Redesigning a nanobody against an MmcQ/YjbR family protein

The starting design is a 113-residue nanobody that sits across several helices and the C-terminal tail of its target, an MmcQ/YjbR family DNA-binding protein from Actinomycetota. Nothing here is measured in a laboratory: every structure and outcome is a computed prediction.

Target sequence: MDDQSTSMRTVAQVGAYALTLPGGYLTYPFDSTTAAYKVAGKIFVLASDAGTTVSLKCDPYWGRTLRHEHPSITPGYHLNKQHWITVDLTLGFAAGGPSALSDDLVADLVDQSHTLVVAGLSRRARAALGARPDPGTAPHPTG

Starting nanobody: QVQLVESGGGLVQPGRSLRLSCAASGYTISNELMAWYRQAPGKQRELVASIFKRGSTLYADSVKGRFTISRDNGKNTVYLQMNSLKPEDTAVYYCNVEFTDYWGQGTQVTVSS

Residues are numbered sequentially along each chain, without an antibody numbering scheme. The binder's CDR2 loop lies against the helices, with Phe52, Arg54 and Ser56 gathered around target Asp108 and Leu58 resting on target Trp62. Binder Leu33 in CDR1 meets target Gln112, and Phe99 in CDR3 meets target Asp59 and Leu116. Binder Tyr27 and Tyr102 reach the target's tail around Pro133. Each round mutates the working design, meaning the best design so far.

1. What is the net effect on binding of phenylalanine in place of Tyr102? Essentially none is predicted. This CDR3 tyrosine hydrogen-bonds to the backbone of target Pro133 and leans on Pro135. Phenylalanine, lacking the hydroxyl, simply rests against Pro133, and a hydrogen bond from binder Ser50 to target Trp62 also disappears. Neither bond appears essential, and the working design stays as it is.

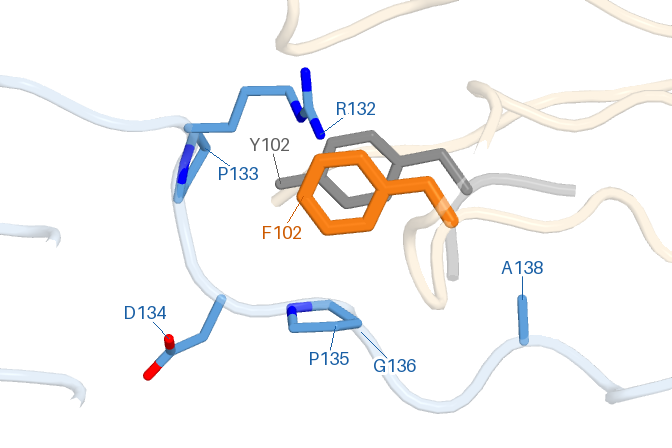
Phenylalanine in place of Tyr102 near target Pro133 and Pro135, with the old side chain gray, the new one orange and target residues blue. The close-ups each come from a single predicted structure, whose polar contacts are dashed; some don't hold up in repeat predictions, and the text doesn't count them.

2. What is the likely effect of isoleucine in place of Leu33 together with phenylalanine in place of Arg54? A large gain in predicted binding. In CDR1, isoleucine touches target Gln112 just as leucine does. In CDR2, arginine's salt bridges to target Asp108 and Asp111 and its hydrogen bond to Tyr17 give way to a ring lying against Tyr17, while contact with Asp104, Ala107 and Asp108 persists. The binder shifts, adding a backbone hydrogen bond between its Ser56 and target Asp108 and bringing its Leu58 onto target Tyr61. Aromatic packing may suit this patch despite the surrounding acids, though this round cannot separate the mutations. Both enter the working design.

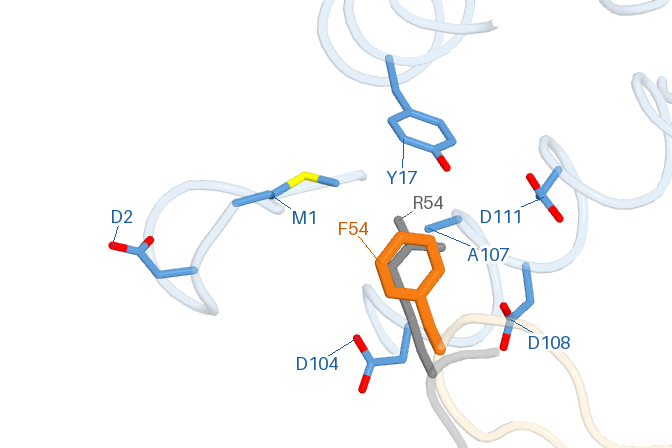
Phenylalanine in place of Arg54, with target Tyr17, Asp104, Ala107, Asp108 and Asp111.

3. True or false: arginine in place of Glu98 changes binding very little? False; predicted binding improves. The CDR3 glutamate has no lasting partner on the target, whereas arginine forms a salt bridge with target Asp59. Backbone hydrogen bonds also appear between binder Gly55 and target Asp108, and between binder Asp61 and target Tyr61. A long, positive side chain plausibly suits this acidic neighbor better than a negative one does. Arg98 is carried forward.

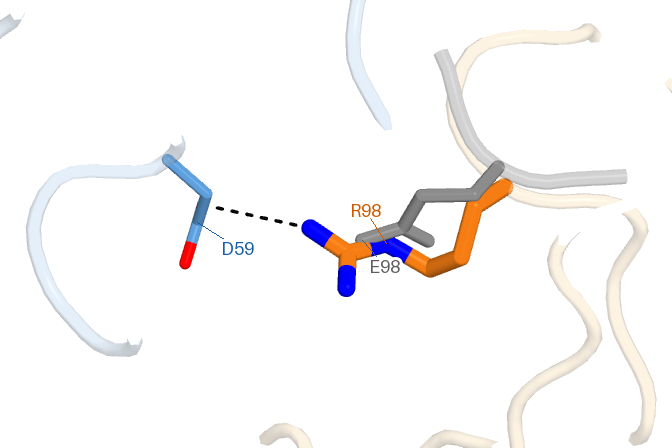
Arginine in place of Glu98, with target Asp59.

4. Does the working design gain or lose affinity with arginine in place of Phe54? It loses a great deal of predicted affinity. Arginine recovers its salt bridges to target Asp108 and Asp111 and its hydrogen bond to Tyr17, but the ring's packing against Tyr17 is gone. Binder Lys53 and Gly55 also lose their backbone hydrogen bonds to target Asp108. This reversal isolates position 54 and suggests that a well-seated loop is worth more here than charge pairing. Phe54 stays.

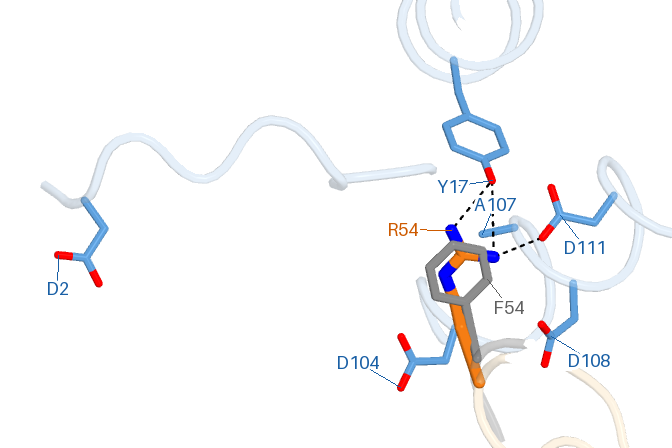
Arginine in place of Phe54, with target Tyr17, Asp108 and Asp111.

5. With valine in place of Tyr27 and asparagine in place of Lys53, would you call the result a stronger or weaker binder? Weaker, according to the prediction. In CDR1, the short valine loses tyrosine's contact with target Pro133. In CDR2, asparagine keeps the backbone hydrogen bond to target Asp108 and hydrogen-bonds to Asp111, which lysine lies against. Removing a positive charge beside these acids may be the cost, but the paired mutations leave that uncertain. Neither is kept.

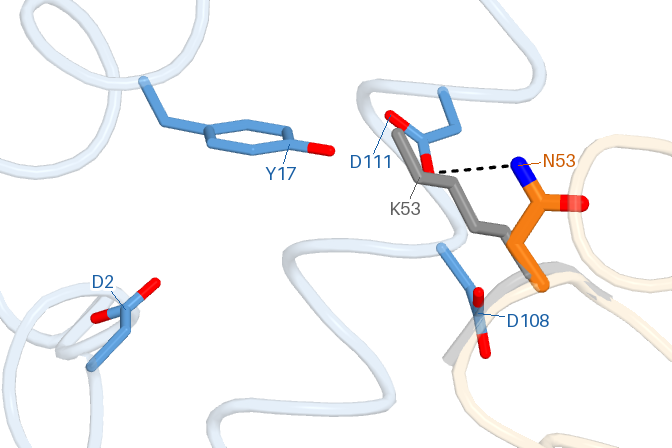
Asparagine in place of Lys53, with target Asp108 and Asp111.

6. Suppose the working design acquires tyrosine in place of Phe99 and serine in place of Tyr102: which way does binding move? Probably nowhere; the prediction stays about flat. Both positions are in CDR3. Tyr99 preserves the ring's contacts with target Thr115 and Leu116 and adds a hydrogen bond to Gln112. Ser102 trades contact with target Pro133 for a hydrogen bond to the Pro135 backbone. Elsewhere, binder Gly55 and Tyr59 lose backbone hydrogen bonds to target Asp108 and Tyr61, respectively. Gains and losses may cancel, and the working design is unchanged.

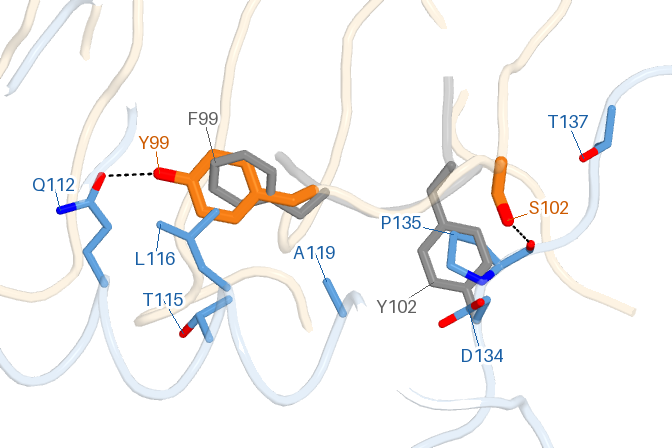
Tyrosine in place of Phe99 and serine in place of Tyr102, with target Gln112, Thr115, Leu116 and Pro135.

7. What is the net effect of serine in place of Gly55 and valine in place of Leu58? A net loss in predicted binding. Within CDR2, Gly55 makes a backbone hydrogen bond to target Asp108, which serine only grazes. Leu58 spans target Tyr61, Trp62 and Thr65, while the shorter valine no longer reaches Thr65. Binder Asp61 also loses its backbone hydrogen bond to target Tyr61. The loop may need glycine's flexibility, leucine's reach or both, and the mutations are dropped.

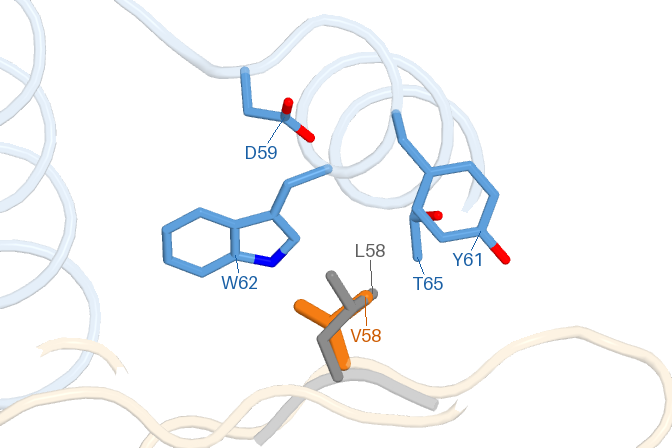
Valine in place of Leu58, with target Tyr61, Trp62 and Thr65.

8. What is the likely effect of leucine in place of Tyr27? No real change is predicted. Leucine in CDR1 does not maintain tyrosine's contact with target Pro133, and binder Tyr102 lets go of that proline too. This part of the tail therefore seems to contribute little. That points toward Asn53 as the trouble in round 5, although valine and leucine need not behave alike at position 27. The working design keeps Tyr27.

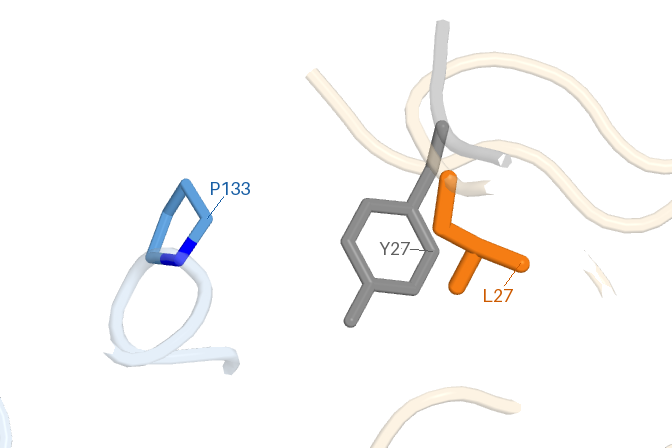
Leucine in place of Tyr27, with target Pro133.

9. True or false: aspartate in place of Thr28 makes very little difference to binding? True, as modelled. Neither residue makes a persistent target contact from this CDR1 position, so the added charge presumably has little to attract or repel. The mutation is not adopted.

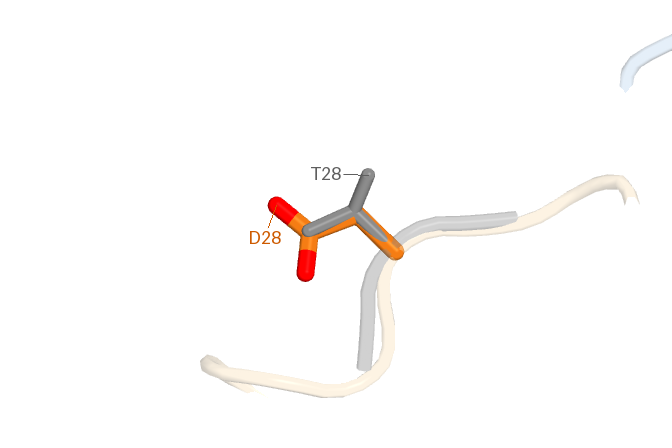
Aspartate in place of Thr28, with no target residue close enough to be drawn.

10. Is affinity gained or lost with asparagine in place of Phe54 and glutamate in place of Gly55? Predicted affinity falls sharply. In the working design, Phe54 lies against target Tyr17, Asp104, Ala107 and Asp108, and both CDR2 positions make backbone hydrogen bonds to Asp108. The variant cannot be placed reliably on the target, so its contacts are unknown. Losing the ring and bringing a negative charge toward an acidic helix are both plausible causes. Neither mutation goes forward.

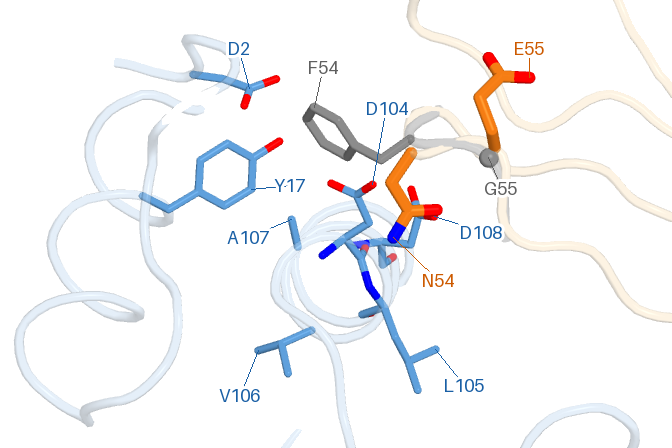
Asparagine in place of Phe54 and glutamate in place of Gly55, laid onto the earlier design's pose near target Tyr17, Asp104 and Asp108.

11. Would tyrosine in place of Ser56 and isoleucine in place of Phe99 make a stronger or weaker binder? A much weaker one is predicted. The small CDR2 serine sits against target Trp62 and hydrogen-bonds to Asp108 through both backbone and side chain. Tyrosine instead touches target Leu66 and Leu105 and hydrogen-bonds to Glu69 and His70. The binder shifts, and its Phe54 leaves target Tyr17. Since Ile99 in CDR3 still touches target Thr115 and Leu116, the bulk at position 56 is the likelier cause, though it is not tested alone. Both mutations are set aside.

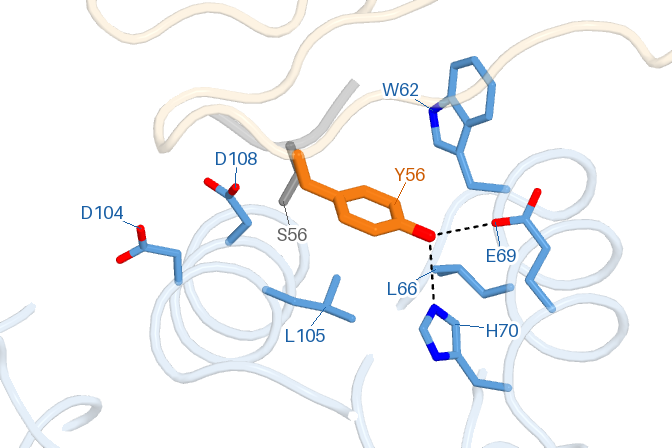
Tyrosine in place of Ser56, with target Trp62, Leu66, Glu69, His70, Leu105 and Asp108.

12. If the working design takes only asparagine in place of Phe54, which direction does binding move? Steeply downward, by the prediction. The small polar amide replaces the CDR2 ring that covers target Tyr17 and Ala107, and again no dependable arrangement of the complex emerges. This mutation is thus enough for a large loss without the glutamate of round 10, whose own effect remains unknown. Phe54 is retained.

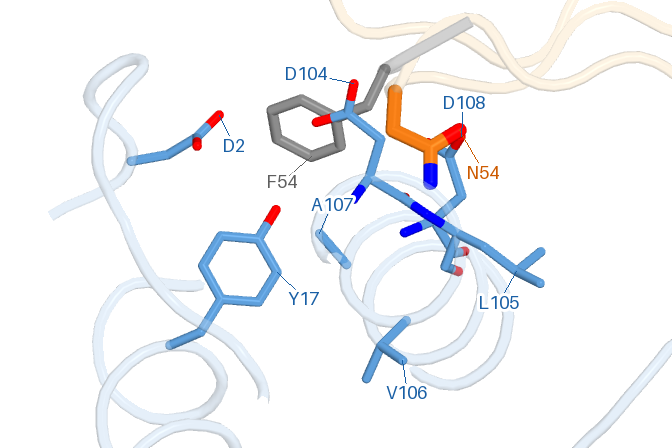
Asparagine in place of Phe54, laid onto the earlier design's pose near target Tyr17, Ala107 and Asp108.

13. What is the net effect of glutamate in place of Phe52 and threonine in place of Tyr59? A large net loss in computed binding. In CDR2, Phe52 fits among target Trp62, Asp108 and Gln112. Glutamate stays there and hydrogen-bonds to Gln112, but it removes an aromatic surface and puts a carboxylate beside Asp108, which probably repels it. Binder Tyr59 makes a backbone hydrogen bond to target Tyr61, which threonine scarcely reaches, and binder Gly55 loses its bond to target Asp108. Either mutation could contribute, and neither is kept.

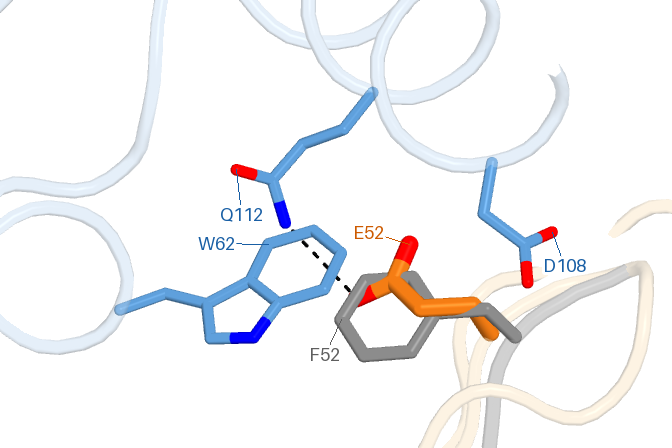
Glutamate in place of Phe52, with target Trp62, Asp108 and Gln112.

14. What is the likely effect of leucine in place of Phe54 and tryptophan in place of Phe99? A large loss of binding is expected. Leucine in CDR2 still touches target Asp104 and Asp108 but misses Tyr17 and Ala107. In CDR3, the larger tryptophan leaves target Thr115 and Leu116 for Pro22 and His114, and the binder shifts. Hydrophobicity alone may be insufficient at position 54, or tryptophan may be too big at position 99; this pair cannot tell us which. The working design stands.

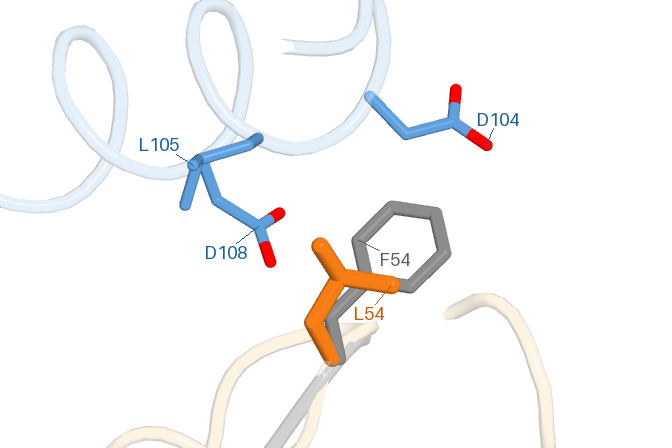
Leucine in place of Phe54, with the old binder laid onto the new pose near target Asp104, Leu105 and Asp108.

15. True or false: glycine in place of Phe54 leaves binding nearly unchanged? False; predicted binding deteriorates severely. Glycine keeps the backbone hydrogen bond to target Asp108 but loses all the ring's packing against Tyr17, Asp104, Ala107 and Asp108, and the binder settles in a different orientation. The backbone bond apparently cannot hold CDR2 in position without the side chain. The mutation is discarded.

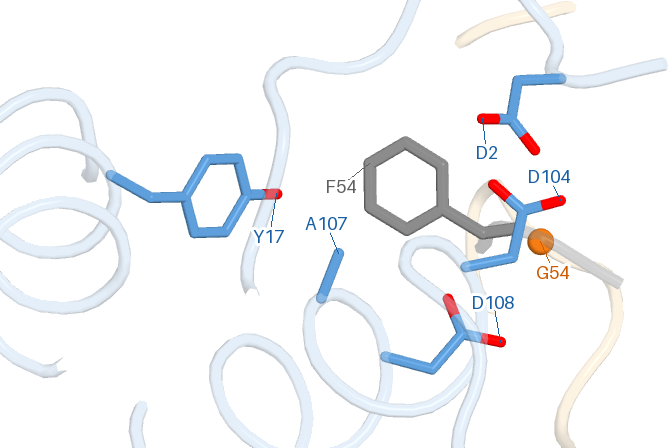
Glycine in place of Phe54, with target Tyr17, Asp104, Ala107 and Asp108.

The best design overall is the working design from round 3, with isoleucine in place of Leu33, phenylalanine in place of Arg54 and arginine in place of Glu98. It is predicted to bind far better than the starting design, and its interface is modelled with confidence.

Final nanobody: QVQLVESGGGLVQPGRSLRLSCAASGYTISNEIMAWYRQAPGKQRELVASIFKFGSTLYADSVKGRFTISRDNGKNTVYLQMNSLKPEDTAVYYCNVRFTDYWGQGTQVTVSS

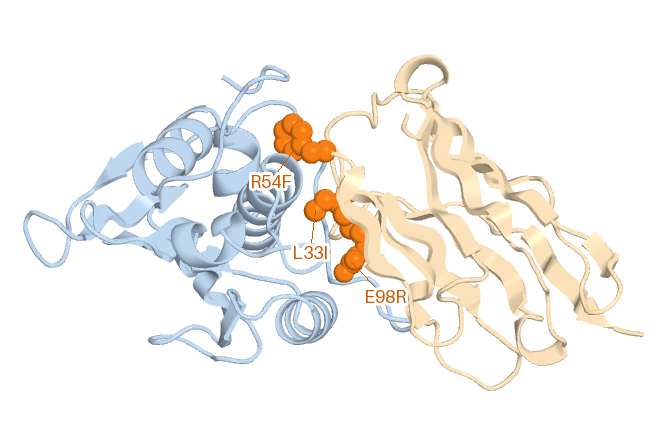
The whole final complex, with the target pale blue, the binder pale orange and the side chains that differ from the start as orange spheres.

The predictions favor a binder whose CDR2 sits closely around target Asp108, held by backbone hydrogen bonds from binder positions 53 to 56. The clearest preference is for phenylalanine at position 54, against target Tyr17 and Ala107, where arginine, asparagine and glycine each fare far worse. Arginine at binder position 98, paired with target Asp59, also has direct support. Paired mutations suggest, less firmly, keeping the binder's aromatic Phe52, positive Lys53, flexible Gly55 and small, polar Ser56, with Leu58 and Tyr59 beside target Tyr61.

Outside CDR2, binder Ile33 and Phe99 provide hydrophobic contact along the target helix from Gln112 to Leu116, though neither is tested alone. Binder positions 27, 28 and 102 accept the single mutations tried without predicted benefit. The predictions argue against stripping the ring from position 54, and probably against adding acids to CDR2 or bulk at position 56. New salt bridges and hydrogen bonds do not appear to repay any change that unseats this loop.